# Tuning a nanobody against a bacterial nuclease domain protein

The target is a bacterial Phage-Barnase-EndoU-ColicinE5/D-RelE like nuclease 2 domain-containing protein, possibly just one domain of it: MILGIAHSINAVPIRLTDERWEHILDSHPELASYRETILDAIENPDYILASRRGALSAVVVLGRKAFLHVFYVEKSPRDGFILSAYLEEKMDKTKIVWRKENQEE

The starting binder is a 118-residue nanobody: EVQLLESGGGEVQPGGSLRLSCAASGFDLEDSFMHWYRQAPGKQREWVSTILGENITTYAESVKGRFTISRDNAKNTLYLQMSSLRAEDTAVYYCARRIGGGSDEFVWGQGTLVTVKP

Backbone model:
Amino acid sequence: MILGIAHSINAVPIRLTDERWEHILDSHPELASYRETILDAIENPDYILASRRGALSAVVVLGRKAFLHVFYVEKSPRDGFILSAYLEEKMDKTKIVWRKENQEE
Amino acid sequence: EVQLLESGGGEVQPGGSLRLSCAASGFDLEDSFMHWYRQAPGKQREWVSTILGENITTYAESVKGRFTISRDNAKNTLYLQMSSLRAEDTAVYYCARRIGGGSDEFVWGQGTLVTVKP
């Protein structure tokens, strides 16, 4: 079952399935209230990091030493899905492939 | 070496309060992602609460509004303030630190027993 769809910065629809959401919560139960935040991170990331095998990581800064990482795949221009998500104290800046420009106040 | 030592458990009546402590050594708690878990007899260990960043706290639905996670960075100590305790809160309580955000591995304390009896 599809729980939500977010459009990436490449306008690719990225699905969050109930199976992937259960996988996220099994490993990271602290994300239980973050489903909408995870979907929003796909649409409005602060950074996107490269990963192996074509996977991407949308990263949102939540505060000092608090980063939300959302791993996703763009299978085609019309289909993608979220693999996993977690919180981390850091991100690997050497893997940044895209960053949001701060143009609004 | 990373170590976590829980204390503050004990026997309490329903509706009572306890404050659990977790003394950390081998790393700084400041801005670390720290967790409380509990394990009731015959059940799997379950997540209770997490503190992340400066001000971000999250709670399992079963304890929300009754438990408060906090930390004292100067003492390198994590706390769980428990109030309005119920029989179903009886468990061994563990503090935990995840080894890397993408890892399923944790450093665990030995646990402290909380018993809620009429």

The site includes a target loop carrying His28, Pro29 and Glu30, a basic patch at Arg64 and Lys65, the hydrophobic strand residues Leu62 and Leu87, and an acidic pair, Glu88 and Glu89. The nanobody meets it with all three binding loops, CDR1 to CDR3. Numbering is sequential along each chain and follows no antibody scheme.

All structures and binding effects here are computed, not measured, and may be mistaken. Each variant is built on and compared with the parent sequence, meaning the best design so far. Edits are always to the binder.

Variant 1. Asp31Asn, Thr50Arg and Thr58Ile come together. Asp31, in CDR1, forms a salt bridge with target Arg64 and rests against Lys65. In CDR2, Thr50 sits against target Glu30, while Thr58 grazes target Glu30 and Tyr34. The combination is predicted to strongly disfavor complex formation. No reliable bound structure emerges, so contacts cannot tell us which edit is responsible.

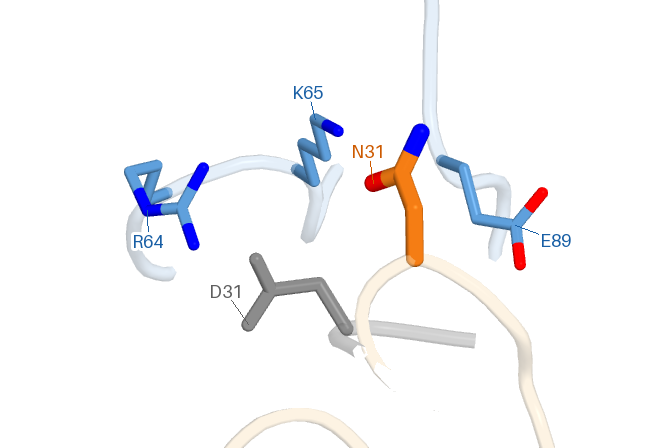
Asp31Asn is overlaid on the parent's pose, with the old side chain gray, the new one orange, and target Arg64, Lys65 and Glu89 blue. The close-ups each come from a single predicted structure, whose polar contacts are dashed; the description keeps to bonds found in a majority of the models.

Variant 2. Asp31Gln replaces the acid paired with target Arg64 with a longer, neutral amide. After this edit, the binder shows a predicted loss in affinity relative to the parent sequence. Gln31 still touches target Lys65, but the salt bridge is gone. Glutamine may take up room here without offering a compensating charge.

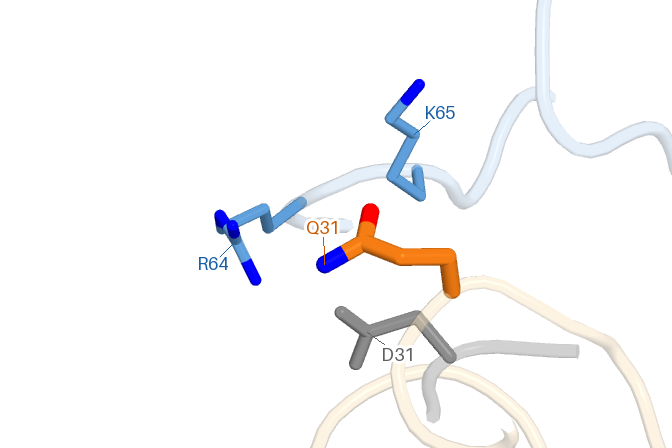
Asp31Gln is shown with target Arg64 and Lys65.

Variant 3. Gly102Arg adds a long, positive side chain in CDR3, where glycine only brushes target Tyr86 and Glu88. Introduce it and you get no real shift in predicted binding, so the parent sequence stands. Arg102 lies against target Tyr86 but also approaches target Arg52, and the repulsion may cancel the added packing.

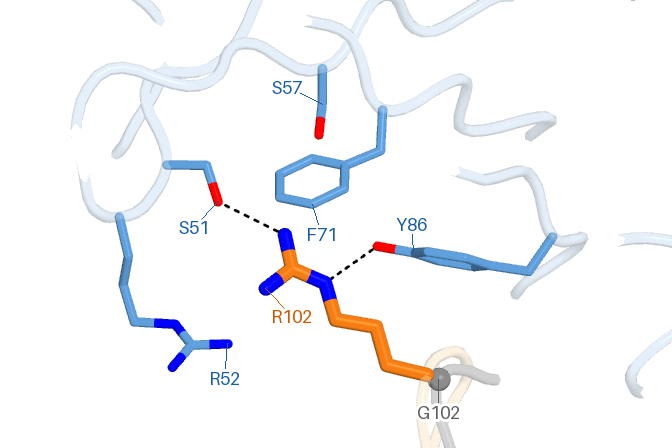
Gly102Arg is shown with target Arg52, Phe71 and Tyr86.

Variant 4. Asp31Gly removes the side chain that meets target Arg64 and Lys65. The binder is then expected to hold the target more tightly than the parent sequence does, and the edit is carried forward. Gly31 makes only glancing contacts, but the binder's own Glu30 gains a backbone hydrogen bond to target Lys65. Glycine's flexibility may let the loop settle in a way that glutamine does not, making up for the lost salt bridge.

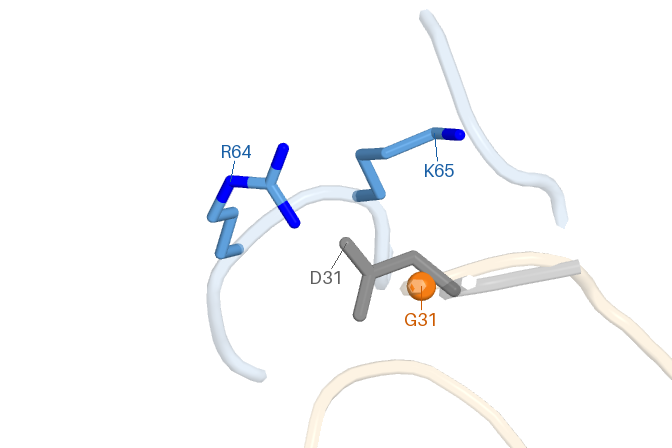
Asp31Gly is shown with target Arg64 and Lys65.

Variant 5. Phe33Ile changes a CDR1 residue that contacts target Glu30, Leu87 and Glu89, with a hydrogen bond from its backbone to the last. If you make this edit, predicted binding goes up sharply, and the variant becomes the parent sequence. Ile33 keeps the Leu87 and Glu89 interactions and trades target Glu30 for Glu88. Binder His35 now settles against target Glu30, and binder Arg98 against target His28. The smaller hydrophobic side chain probably lets the surfaces fit more closely.

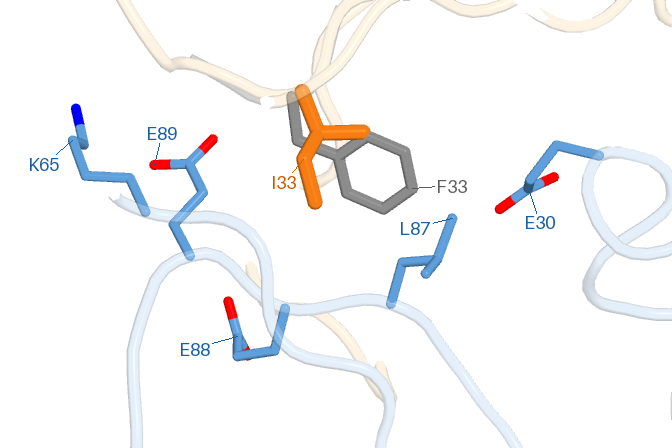
Phe33Ile is shown with target Glu30, Leu87, Glu88 and Glu89.

Variant 6. Ser32Asn in CDR1 joins Arg97Asn and Arg98Gly in CDR3. Ser32 skims target Lys65 and Glu89, and Arg97 forms a salt bridge with that glutamate. Arg98 hydrogen-bonds to target His28 and the Ser27 backbone, and pairs with target Glu30. Together, the edits are predicted to weigh heavily against complex formation. The variant cannot be placed on the target with confidence. Losing both arginines is a plausible cause, though no edit is isolated.

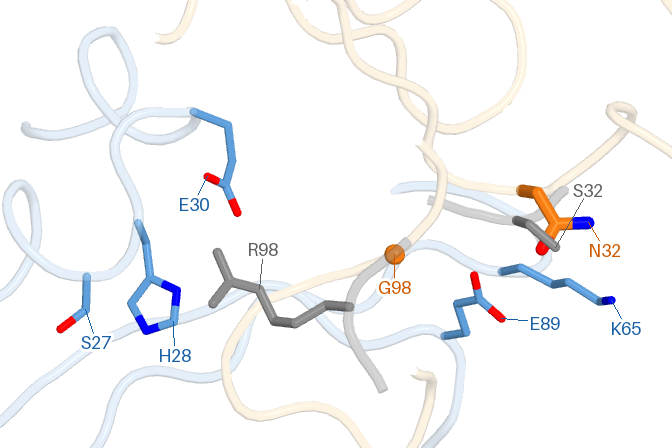
Arg98Gly and Ser32Asn are shown with target Ser27, His28, Glu30, Lys65 and Glu89.

Variant 7. Glu54Asp shortens a CDR2 acid that has no lasting contact with the target. Afterward, computed affinity is about level with the parent sequence, which stays unchanged. Asp54 nestles against target Gly63 and Arg64 and hydrogen-bonds to the Arg64 backbone. The contacts do not explain why this brings no clear gain.

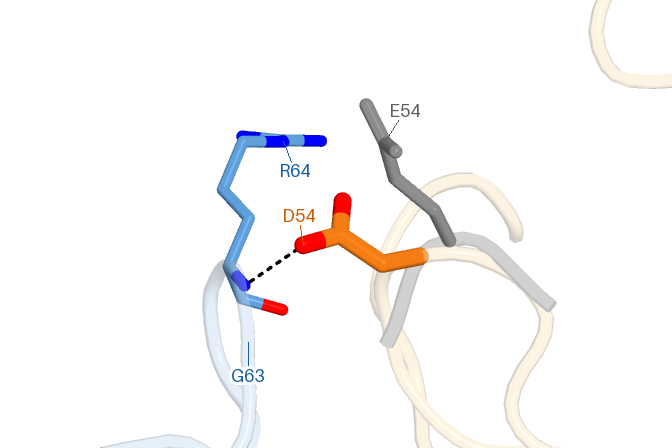
Glu54Asp is shown with target Gly63 and Arg64.

Variant 8. Gly31Asp, Glu54Asp and Gly100Ser alter all three loops. Gly31 lightly touches target Arg64 and Lys65, Glu54 has no steady partner, and Gly100 grazes target Glu88. Introduce the three and you get an improvement in predicted binding, so all enter the parent sequence. Asp31 regains its salt bridge to target Arg64, Asp54 bonds to that residue's backbone, and Ser100 still only grazes Glu88. The aspartates may cooperate around Arg64, but the credit cannot be assigned: glycine outranks aspartate at 31 in the earlier background, Glu54Asp alone is neutral, and Gly100Ser is not tested separately.

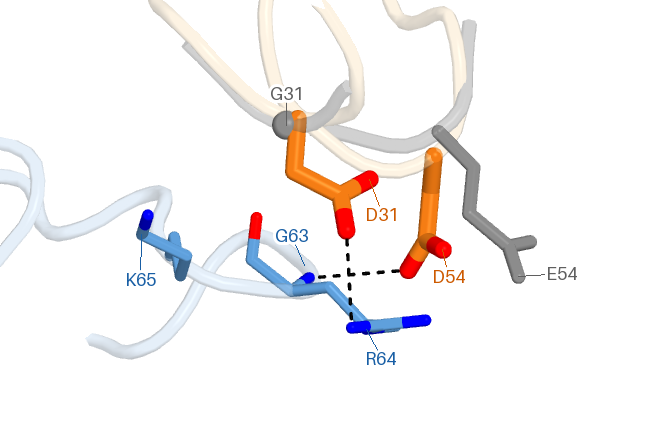
Gly31Asp and Glu54Asp are shown with target Gly63, Arg64 and Lys65.

Variant 9. The edits are Asp31Glu, Ile56Ser and Gly101Ser. Asp31 pairs with target Arg64, Ile56 in CDR2 leans on target Leu62, and the Gly101 backbone in CDR3 hydrogen-bonds to target Glu88. The modelled binder holds on far more loosely than the parent sequence does. Glu31 keeps the salt bridge and Ser101 bonds to Glu88, but Ser56 loses Leu62, and binder Asp54 lets go of Arg64. The lost hydrophobic contact may matter, as may a longer acid at 31 disturbing Asp54.

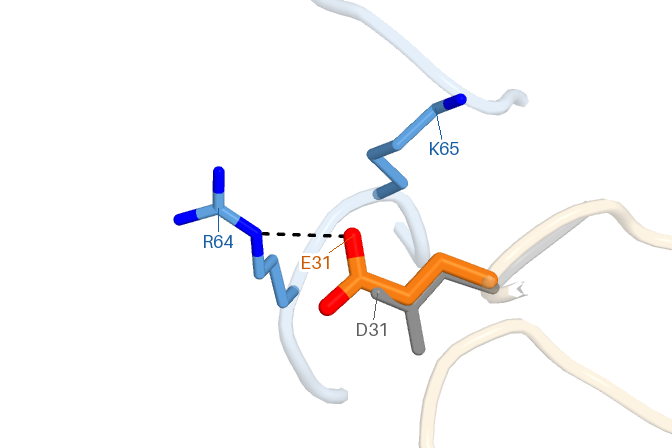
Asp31Glu is shown with target Arg64 and Lys65.

Variant 10. Thr50Asn puts an amide where threonine rests on target Glu30. If you make this edit, predicted binding roughly stays put, and threonine is retained. Asn50 only skims target Glu30 and Leu87, which suggests that close packing here contributes little.

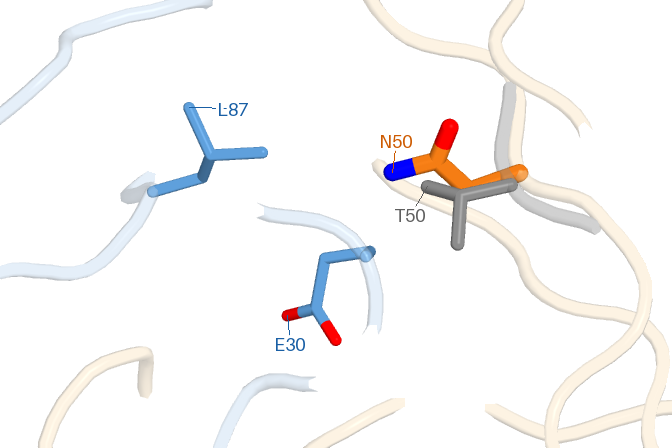
Thr50Asn is shown with target Glu30 and Leu87.

Variant 11. Gly53Ile and Asp54Glu in CDR2 accompany Arg98Leu. Gly53 brushes target Arg64 and Ala66, Asp54 bonds to the Arg64 backbone, and Arg98 engages target Ser27, His28 and Glu30. This set is expected to strongly disfavor complex formation. Ile53 reaches target Gly63, Glu54 disengages, and Leu98 exchanges the polar network for contact with target Leu87. Binder Ile33 loses its backbone bond to target Glu89 while binder Ile99 gains one, and binder Arg97 nears the like-charged target Lys65. Leucine's inability to replace arginine's bonds probably contributes, amid a wider rearrangement.

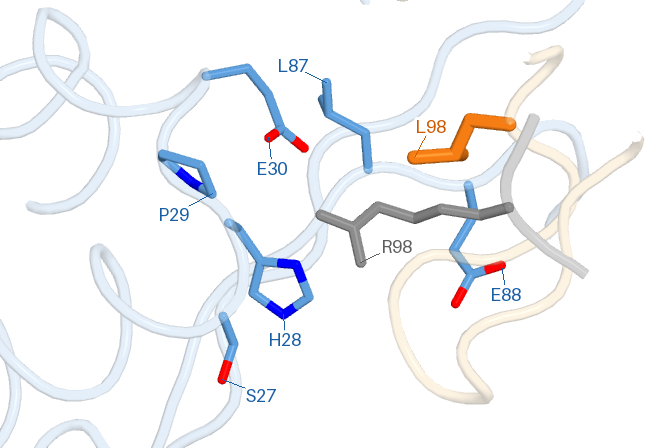
Arg98Leu is shown with target Ser27, His28, Glu30 and Leu87.

Variant 12. Asp31Ser, Arg98Tyr and Ser100Asp replace, respectively, the salt-bridge partners of target Arg64 and Glu30 and a serine beside target Glu88. The binder then shows a large predicted loss in affinity relative to the parent sequence. Ser31 keeps its packing without the charge pair, Tyr98 makes only faint contacts, and Asp100 puts a negative charge near Glu88. Binder Thr50 and Ile56 lose their packing too. All three edits plausibly worsen the charge match.

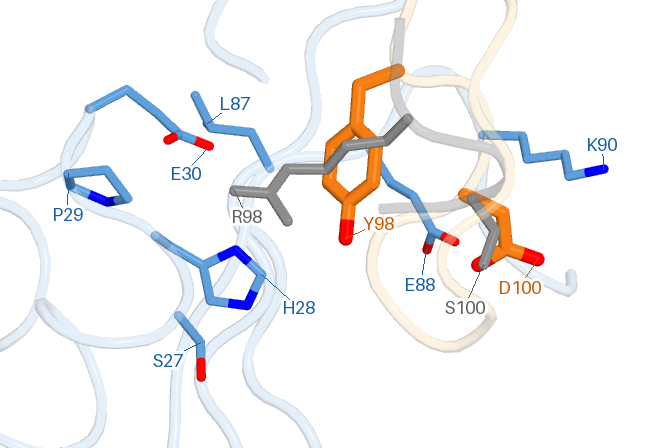
Arg98Tyr and Ser100Asp are shown with target His28, Glu30, Leu87 and Glu88.

Variant 13. Asp31Glu comes with Ser32Val and Ile56Gln. Asp31 meets target Arg64 and Lys65, Ser32 just reaches target Glu89, and Ile56 lies against target Leu62. Introduce these and you get a steep decline in computed binding. Glu31 retains the salt bridge, Val32 presses on Glu89, and Gln56 swaps packing for a hydrogen bond to the Leu62 backbone. Binder Asp54 again loses Arg64. As in variant 9, a polar residue at 56 and a longer acid at 31 are both suspects, and they cannot be separated.

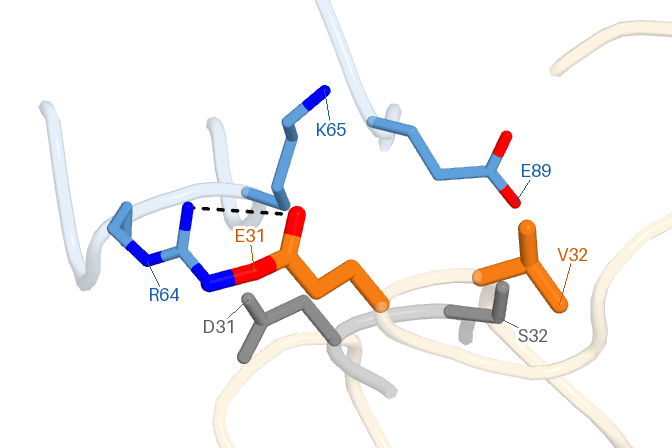
Asp31Glu and Ser32Val are shown with target Arg64, Lys65 and Glu89.

Variant 14. Gly102Asn adds a neutral side chain where glycine grazes target His28 and Tyr86. The binder is predicted to hold on about as tightly as the parent sequence does, and the edit is not kept. Asn102 rests against Tyr86, as arginine does in variant 3. With no gain even in the absence of repulsion, that contact seems to be worth little.

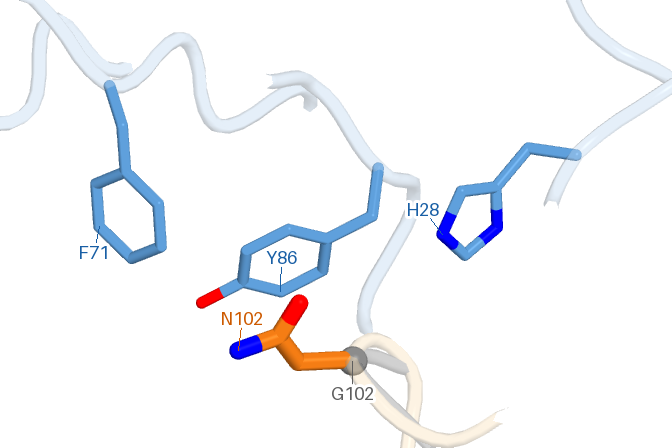
Gly102Asn is shown with target His28, Phe71 and Tyr86.

Variant 15. Gly53Ala, Arg98Gly and Gly102Asn are combined. Gly53 skims target Arg64 and Ala66, Arg98 bonds to target Ser27, His28 and Glu30, and Gly102 sits by target Tyr86. If you make these edits, predicted binding drops a long way. Ala53 touches Arg64, but Gly98 keeps none of arginine's bonds and Asn102 finds no stable partner. Binder Leu52 shifts from target Leu87 to Leu62, and binder Asp31 and Thr50 lose some packing. The missing arginine is a likely cause, although crowding at 53 could contribute.

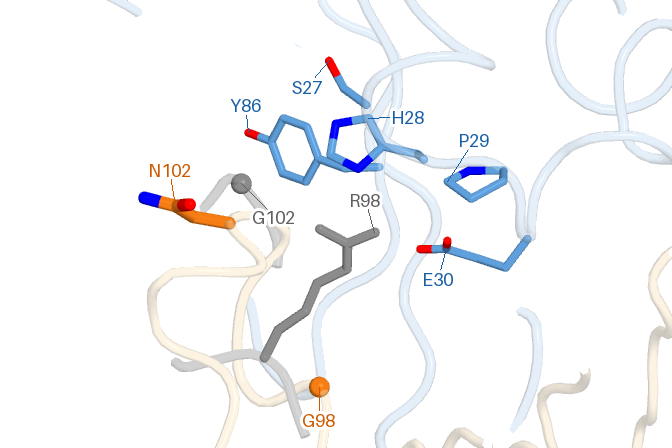
Arg98Gly and Gly102Asn are shown with target Ser27, His28, Glu30 and Tyr86.

Variant 16. Ile33Tyr, Asp54Gln and Gly101Met each enlarge a residue. Ile33 lies along target Leu87 to Glu89, Asp54 holds target Gly63 and Arg64, and the Gly101 backbone bonds to target Glu88. The trio is predicted to make complex formation much less favorable. Tyr33 keeps the packing, but bonds to the Glu88 backbone and loses the bond to Glu89. Gln54 disengages, and Met101 contacts target Tyr86 and Glu88 without the backbone bond. Binder Asp31 and Ile56 also lose packing, so the added bulk may be pushing the surfaces apart.

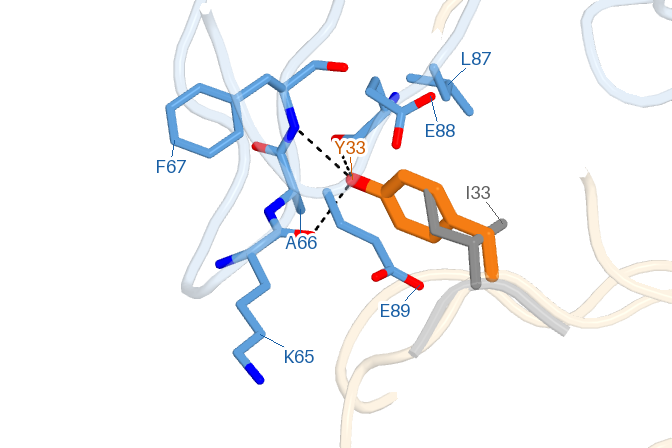
Ile33Tyr is shown with target Lys65, Leu87, Glu88 and Glu89.

The best design overall is variant 8, which differs from the start by Phe33Ile, Glu54Asp and Gly100Ser. Its interface is confidently modelled, and its predicted binding is far better than the starting binder's.

Its sequence is: EVQLLESGGGEVQPGGSLRLSCAASGFDLEDSIMHWYRQAPGKQREWVSTILGDNITTYAESVKGRFTISRDNAKNTLYLQMSSLRAEDTAVYYCARRISGGSDEFVWGQGTLVTVKP

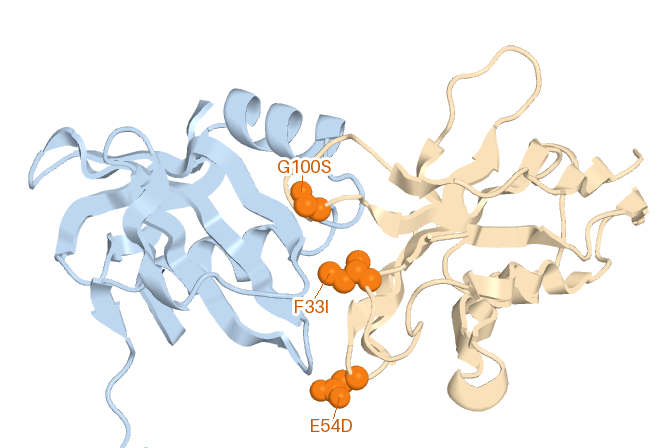
The final complex shows the target in pale blue and the binder in pale orange, with side chains that differ from the start as orange spheres.

So what does this target want? The predictions most clearly favor isoleucine over phenylalanine at binder position 33, suggesting that a compact hydrophobic side chain suits the target stretch from Leu87 to Glu89. They also favor keeping binder Arg98 for target Ser27, His28 and Glu30, binder Arg97 for target Glu89, and a hydrophobic residue at 56 for target Leu62. The evidence for those three comes only from combined edits.

Around target Arg64, the favored design carries short acids at binder positions 31 and 54, though glycine is also a good option at 31. Binder position 102 tolerates arginine or asparagine, and position 50 tolerates asparagine, with no predicted gain.

The predictions argue against glutamine at 31 and aromatic rings at 33. More tentatively, they argue against replacing Arg98, a polar residue at 56, added bulk at 53 or 101, and an acid at 100 beside target Glu88.